Minibinder recognition of a HotDog ACOT-type domain

A phenylalanine in a loop stood out on the target, a HotDog ACOT-type domain-containing protein from Pseudomonadota: both the first and fourth helices of the starting minibinder reached its position. Beside it lay the edge of a strand and a glycine pair at the start of a helix. All structures and changes in binding described here were computational predictions, unconfirmed by measurement.

Target sequence: MSKYPIEERNPGERQLTVRVLAMPADTNPSGHIFGGWLMSQVDIAGSIIAMQVADARVATVAVHDFQFEKPVHVGDLVSCYAEVERKGNTSIRVKVEVYAERDRNPHTVGRVAVASITYVGLDENSRPKLIK

Starting binder, 81 residues: SKFKKRAKKIFKEINKAFESGSPEEIKKKLLKILKKHGFSSELIESVAKEFDKHKGSKLGLIYAQGQINMMVFYELKEEES

Here is the predicted structure of the unmutated complex.
């Protein structure tokens, strides 16, 4: 039996980049995770793929399509899967999908957010670098 | 669903606002978007405060973008119920 439900919970060929337990830093009593924290994990995940492609340091240019789809709670196991969406001369656009698993129960796994982020490769002088 | 379509439209506008401009220009666009979509003055004020907490750096703006999208997401879910 598959450990992932069909399409929306199966990342396919996307690379796992970040897996972290959602912990409170400053939360209200509702236990909802800060969206800023989540976006930070998404940015880290995308940058890992972008650095591999650029073979260089990268800078975040823009977050294009951050869409929050389901709540994330303290204690959820958050997994970010990333893949290249598009390459330009100096830029890499990365799609990041975020899955959450509650109470270590694989049957609760589902997509909670999706984003598209553009990075630029940097040379030694922090100028845009051609991507090969 | 109608909730998902409405949320997607609003997130698209918010995300676009964050793509370029000075922090002051971004904030102005963001608050105008929220007013246009009929959000309460309480939410708009909370969003403005949250933006101001993080506007001092690029990483802060990315954090603010994620946090503000989440605030809007939960407000929209509250309206649906």

That phenylalanine was target F68, and the glycines were target G35 and G36. Each step introduced several mutations into the parent, the best design up to that point. Mutations always refer to the binder.

1. The first step combined I62L, Q65N and Y74R, all in helix 4. I62 had rested against target M39 and T60, Q65 had hydrogen-bonded to the backbone of target V63, and Y74 had touched target H32 and P71. In the prediction, the variant performed far worse than the parent. No reliable complex emerged. Asparagine is a methylene shorter than glutamine and may have fallen short of the strand, though any of the mutations could have been responsible.

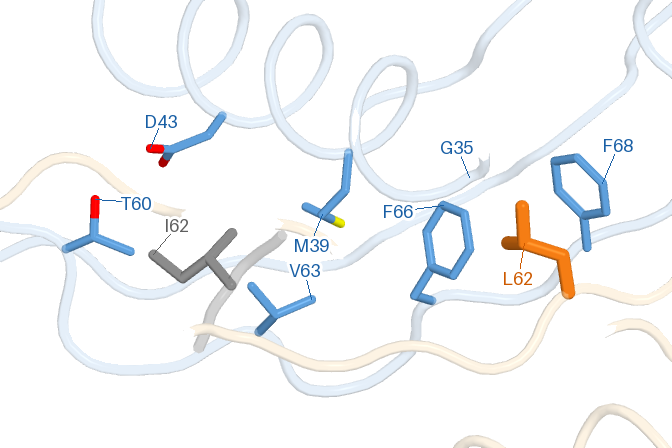
Close-up of I62L near target M39, T60 and V63, with the old side chain gray, the new one orange and target residues blue. Each close-up shows one of several predicted models, with close polar atoms joined by dashes; a bond that most other predictions lack is treated as absent in the text.

2. F11E in helix 1 accompanied N69K, M70L and F73S in helix 4. F11, M70 and F73 had all touched target F68, while N69 lay against target F66. The variant was judged likely to bind far less avidly than the parent, and could not be placed with confidence. Losing two aromatic rings around target F68 at once may have removed too much nonpolar surface.

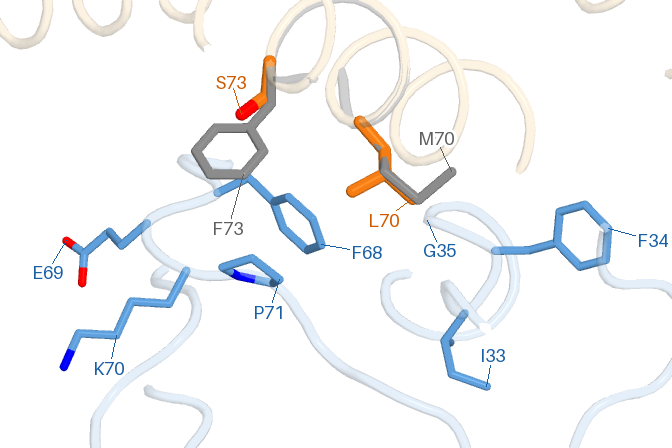
M70L and F73S beside target G35, F68 and P71.

3. This step made E19Q, H37N, E50Q and Y63L. E19 had hydrogen-bonded to target H64 and Y63 had lain over target G36, whereas H37 and E50 had no lasting contact. The predicted binding call was essentially no change, and the parent was kept. Q19 bonded instead to the backbone of target V63, and L63 reached target G36, M39 and S40. Neither the charge at binder position 19 nor the ring at 63 appeared essential.

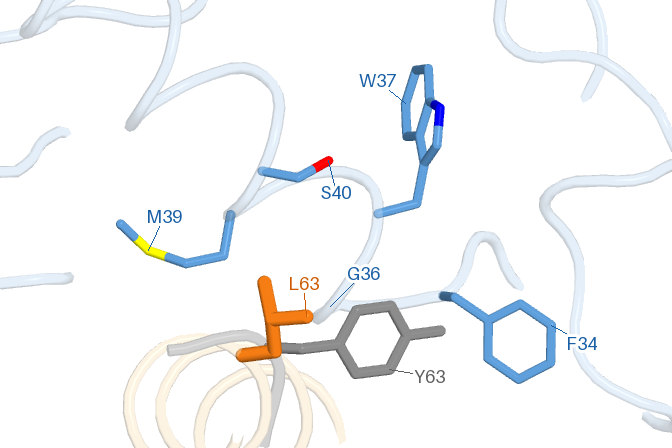
Y63L with target G36, M39 and S40.

4. N15T, K58Y, M70R and Y74R came next. N15 and K58 had hydrogen-bonded to the backbones of target F66 and V61, respectively. M70 had covered target I33, F34, G35 and F68, with Y74 nearby on target H32 and P71. Computed binding afterward was much weaker, with no dependable pose. Both backbone bonds were put at risk, and arginine at 70 may have been costly to bury against a largely nonpolar patch.

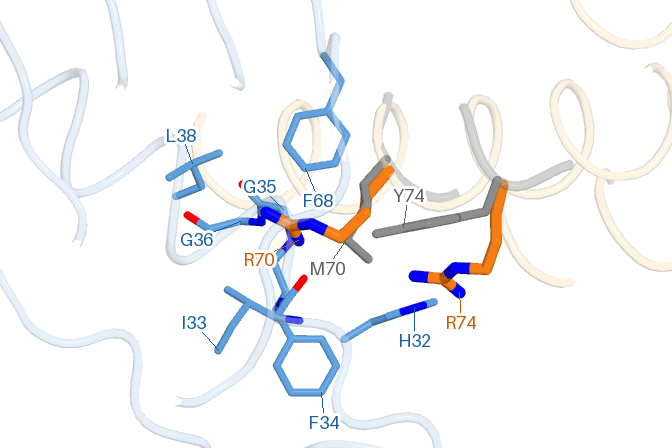
M70R and Y74R near target H32, F34 and F68.

5. F11W, I62Y, Q65V and M70V altered the residues that met target Q67 and F68, M39 and T60, V63, and the I33–G35 stretch, in that order. By the model's reckoning, the variant was a far weaker binder than the parent. Its position on the target was unresolved. Valine cannot replace the side-chain hydrogen bonding of glutamine, and the larger rings may have crowded the interface.

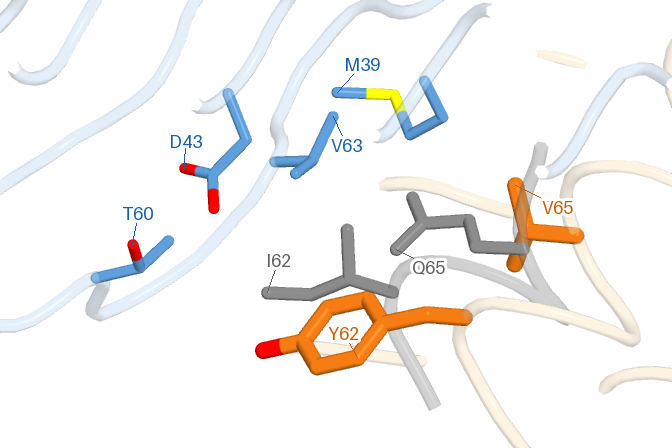
I62Y and Q65V near target M39, T60 and V63.

6. E19Q returned with L43F, N69A and M70S. E19 had bonded to target H64, L43 in helix 3 had no steady partner, N69 had touched target F66, and M70 had spanned target I33–G35 and F68. The predicted verdict was improvement, and this variant became the parent. S70 hydrogen-bonded to the backbone of target G35 while still touching F68, A69 stayed against target F66, and binder Y74 gained contact with target F68. Q19 only grazed the target, and F43 stayed clear. Smaller side chains plausibly let helix 4 seat better, although no mutation was tested alone.

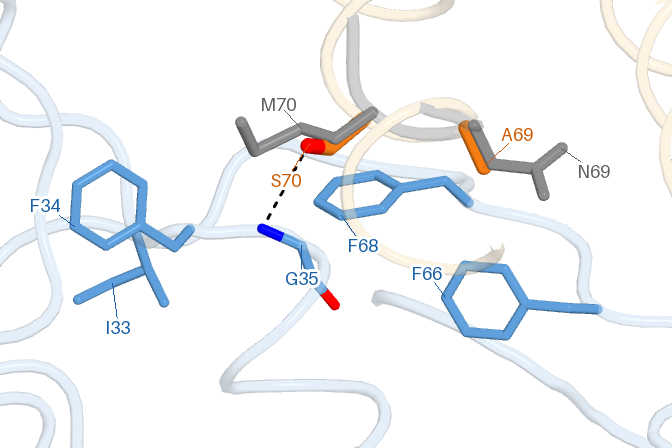
M70S and N69A with target G35, F66 and F68.

7. The new parent received F11L, Q67V and Y74N. F11 and Y74 had both touched target F68, and binder Q67 had lain against target F34 while hydrogen-bonding to the backbones of G35 and G36. Against the target, the variant was predicted to perform far worse than the parent. No credible arrangement was found. Glycine leaves its backbone accessible to a polar partner, an opportunity that the side chain of valine could not use.

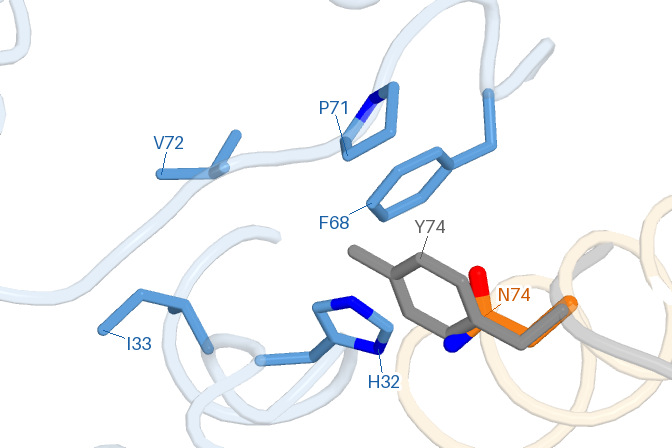
Y74N near target H32, F68 and P71.

8. K58W, Q65F, G66H and F73E all fell in helix 4. K58 and Q65 had bonded to the backbone of the target's T60–V63 strand, G66 had skimmed target G35, G36, M39 and F66, and F73 had covered the target's F68–P71 loop. Much less avid binding than the parent's was expected, and the model settled on no pose. Histidine may not have fitted where glycine approached so closely, and glutamate at 73 would have faced the like charge of target E69.

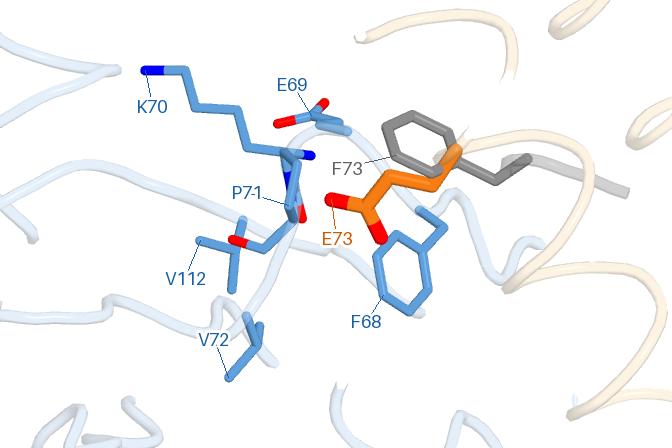
F73E beside target F68, E69, K70 and P71.

9. K8M and F11R in helix 1 joined Y63M and Q65E. K8 had brushed target Q67, F11 had touched target Q67 and F68, Y63 had lain on target G36, and Q65 had bonded to target V63. The computed call was a large loss, without a trustworthy complex. Glutamate keeps the shape of glutamine but cannot ordinarily donate a hydrogen bond, which would matter if Q65 addressed a backbone carbonyl.

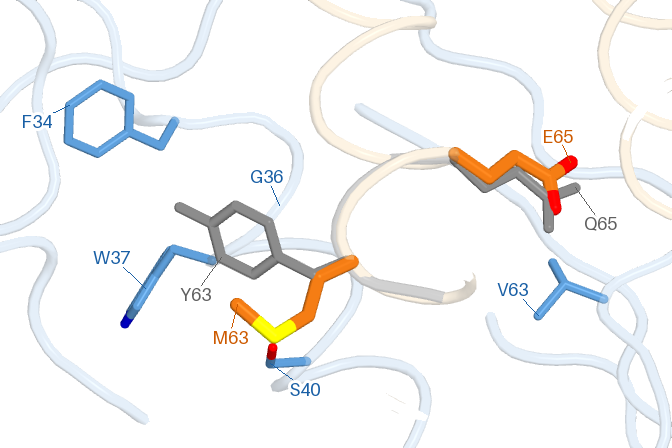
Y63M and Q65E near target G36 and V63.

10. K8V, Q19K, I62S and G66A followed. K8 and Q19 had made only glancing contacts, I62 had rested on target M39 and T60, and G66 had passed close to the target's glycine pair. Predicted binding was weaker than the parent's. The binder adopted a different pose, with V8 on target M23 and P24, S62 bonded to the backbone of target T17, A66 against target R19, and K19 free. Less nonpolar bulk at 62, or an added methyl at 66, may have disfavored the original fit.

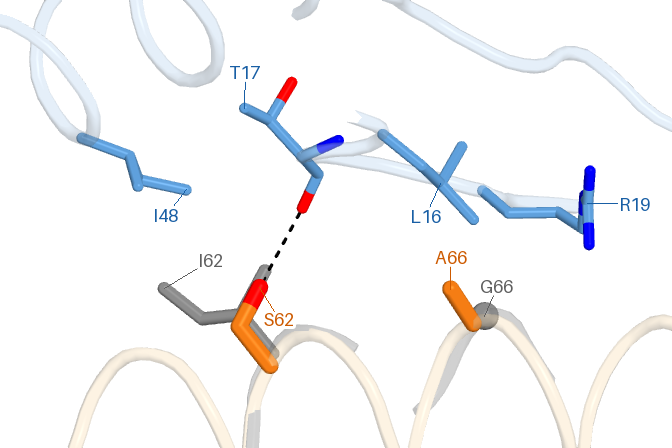
I62S and G66A with target T17 and R19.

11. This step combined K32E, Q67E, F73Y and E75L. Binder Q67 had bonded to target G35 and G36, and F73 had covered the target's F68–P71 loop, while K32 and E75 lacked steady contacts. The model reckoned the variant a stronger binder, and it replaced the parent. E67 kept the glycine bonds, Y73 added a hydrogen bond to the backbone of target E69, and binder I62 gained contact with target D43. E32 and L75 stayed off the target. A carboxylate suits the free backbone NH groups at the start of a helix, so E67 may have helped, as may the new hydroxyl of Y73.

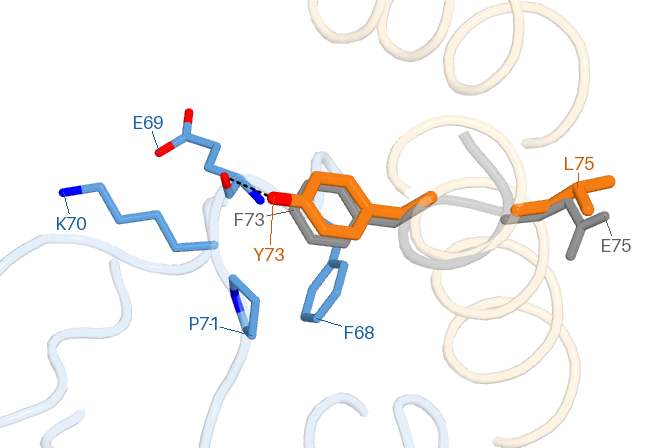
F73Y and E75L, shown with target F68, E69, K70 and P71.

12. K4R, L59I and E67M were applied to that parent. K4 and L59 had lightly touched target E69 and D43, respectively, and E67 had bonded to the glycine pair. The modelled verdict was severe impairment. M67 still lay against target F34 and G36 but made no hydrogen bonds there. R4 remained marginal, I59 lost contact, and binder I62 left target D43, although Y73 gained target K70. The missing glycine bonds were the likeliest cause, suggesting that filling this space was not enough.

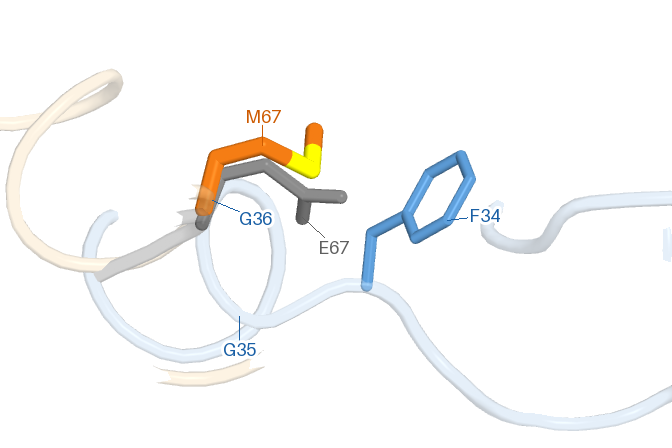
E67M against target F34, G35 and G36.

13. K58V, I62Y, A69E and Y74M ran along helix 4. K58 had bonded to target V61, I62 had sat among target M39, D43, T60 and V63, A69 had faced target F66, and Y74 had touched target H32, F68 and P71. The variant's predicted performance fell far below the parent's, and no convincing pose was obtained. Tyrosine may have overfilled the space at 62, while glutamate at 69 would have set a charge against an aromatic ring.

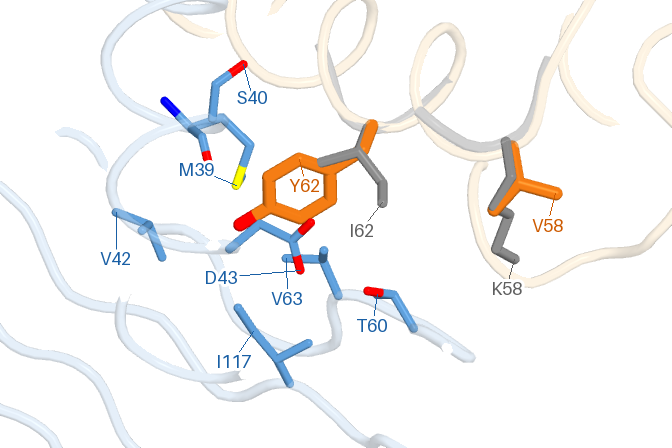
I62Y and K58V near target M39, D43 and T60.

14. K8R, Q19K, K58E and E67K came together. K8 and Q19 had been peripheral, whereas K58 and E67 had bonded to the target backbone at V61 and at G35 and G36. The variant was deemed likely to bind far less avidly than the parent. Its placement was uncertain. The charge reversals probably mismatched both sites, since lysine donates hydrogen bonds and glutamate accepts them.

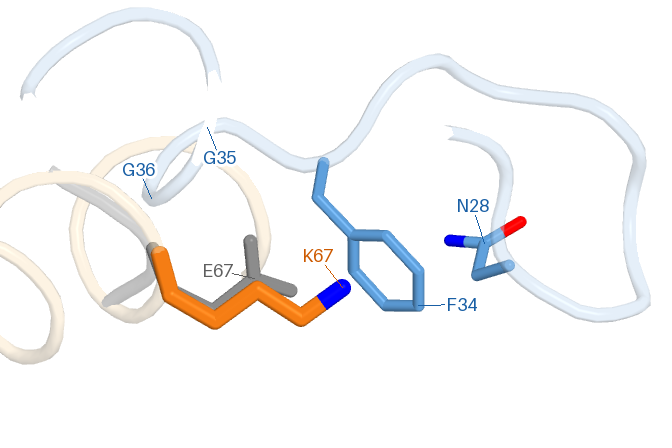
E67K near target F34, G35 and G36.

15. F11M, Y73M, Y74F and K77Q surrounded the target's F68–P71 loop. F11, Y73 and Y74 had each touched target F68, Y73 had also bonded to target E69, and K77 had grazed target P71. The predicted call was a heavy loss, with no reliable structure for the pair. The set removed two rings and both tyrosine hydroxyls, so the cost of the conservative Y74F could not be separated.

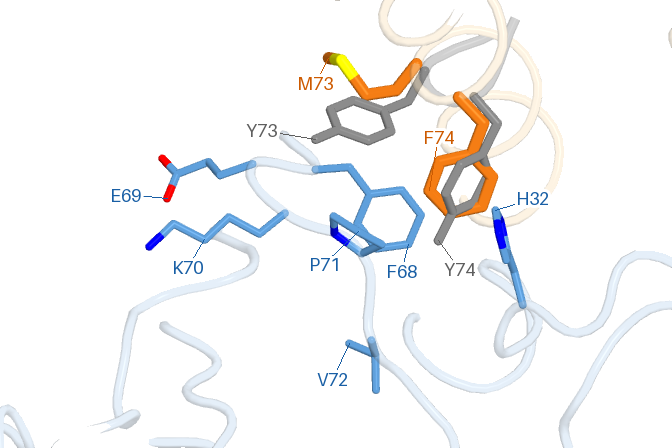
Y74F and Y73M with target H32, F68, E69 and P71.

16. K8R accompanied Q65N, E67A and A69V. K8 had brushed target Q67, Q65 and E67 had bonded to target V63 and the glycine pair, and A69 had met target F66. Binding was computed to be much weaker, and no pose could be trusted. Shortening Q65 and E67 probably deprived helix 4 of polar anchors, while branched valine is a poorer helix former than alanine.

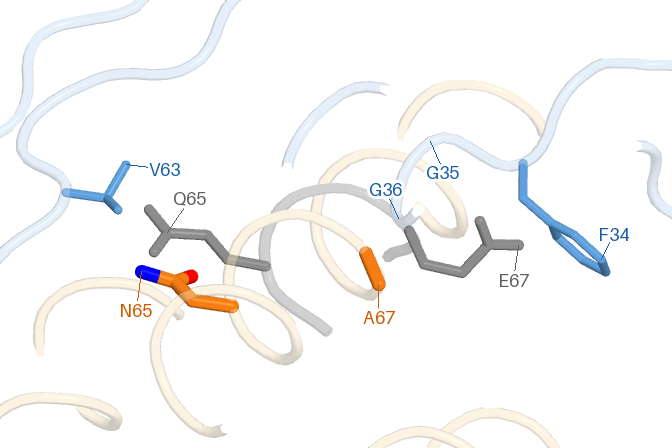
E67A and Q65N near target G35, G36 and V63.

17. A7L, F11Q and Y63I were introduced together. A7 had no steady contact, F11 had touched target Q67 and F68, and Y63 had lain over target G36. By the model's estimate, the variant was a stronger binder, and it became the parent. Q11 hydrogen-bonded to the backbone of target F68 while still resting against that residue, L7 just reached it, and I63 stayed on target G36. Binder Y73 touched target K70 but lost its bond to E69, and binder I62 left target D43. Glutamate, tryptophan, leucine, arginine and methionine at 11 had all appeared in losing variants, so an amide of suitable reach may have mattered, though its share was not isolated.

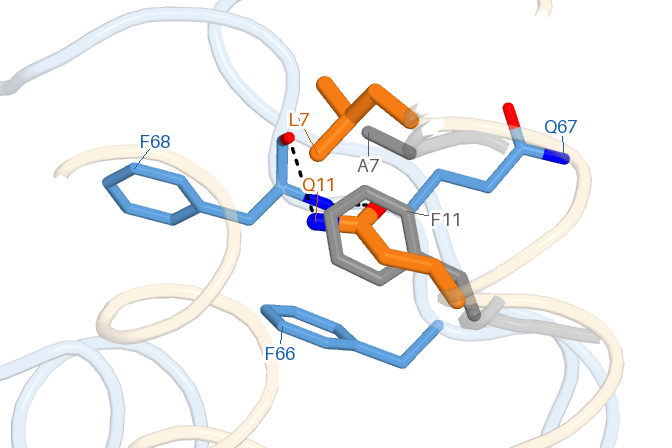
F11Q and A7L with target F66, Q67 and F68.

18. K8I, K58R, I62L and Y74V were made in this parent. K8 had grazed target Q67, K58 had bonded to target V61, I62 had touched target M39, T60 and V63, and Y74 had spanned target H32, F68 and P71. The predicted verdict was marked impairment. I8 stayed marginal, R58 lost the backbone bond, and L62 traded target M39 for D43, while binder Q65 picked up M39. V74 kept only a faint contact with target H32. Both ends of the helix 4 interface had apparently loosened.

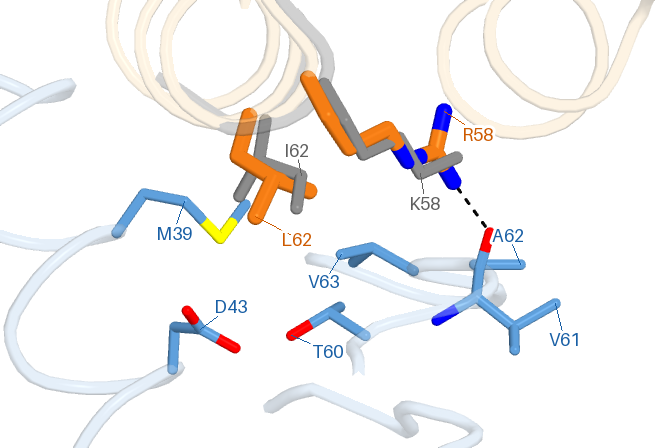
I62L and K58R with target M39, D43, T60 and V61.

The best design came from step 17 and was predicted to bind far better than the start, with a confidently modelled interface. It carried E19Q, L43F, N69A and M70S from step 6, K32E, Q67E, F73Y and E75L from step 11, and A7L, F11Q and Y63I from step 17.

Final binder: SKFKKRLKKIQKEINKAFQSGSPEEIKKKLLEILKKHGFSSEFIESVAKEFDKHKGSKLGLIIAQGEIASMVYYLLKEEES

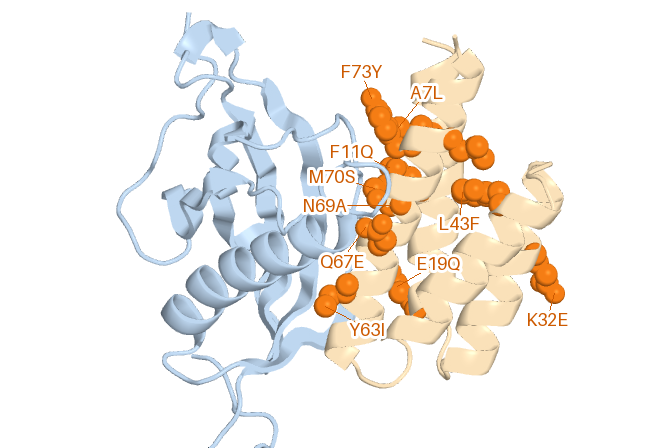
The whole final complex, with the target pale blue, the binder pale orange and side chains that differ from the start as orange spheres.

Because mutations came in groups, the preferences at individual positions remained inferences. Above all, the predictions favored polar side chains that met the target's backbone: binder K58 and Q65 at target V61 and V63, binder N15 and Q11 at target F66 and F68, and binder E67 and S70 at the glycine pair. Around these bonds they favored isoleucine at binder 62 against target M39, T60 and V63, an aliphatic residue such as isoleucine at 63 over target G36, and small residues at 66, 69 and 70, namely glycine, alanine and serine. Tyrosines at binder 73 and 74 covered the target's F68–P71 loop. The predictions disfavored sets that put a nonpolar or positive residue at binder 67, added bulk or charge at 66 or 69, removed the ring at 73, or replaced K58, I62, Q65 or Y74, even with a close chemical relative.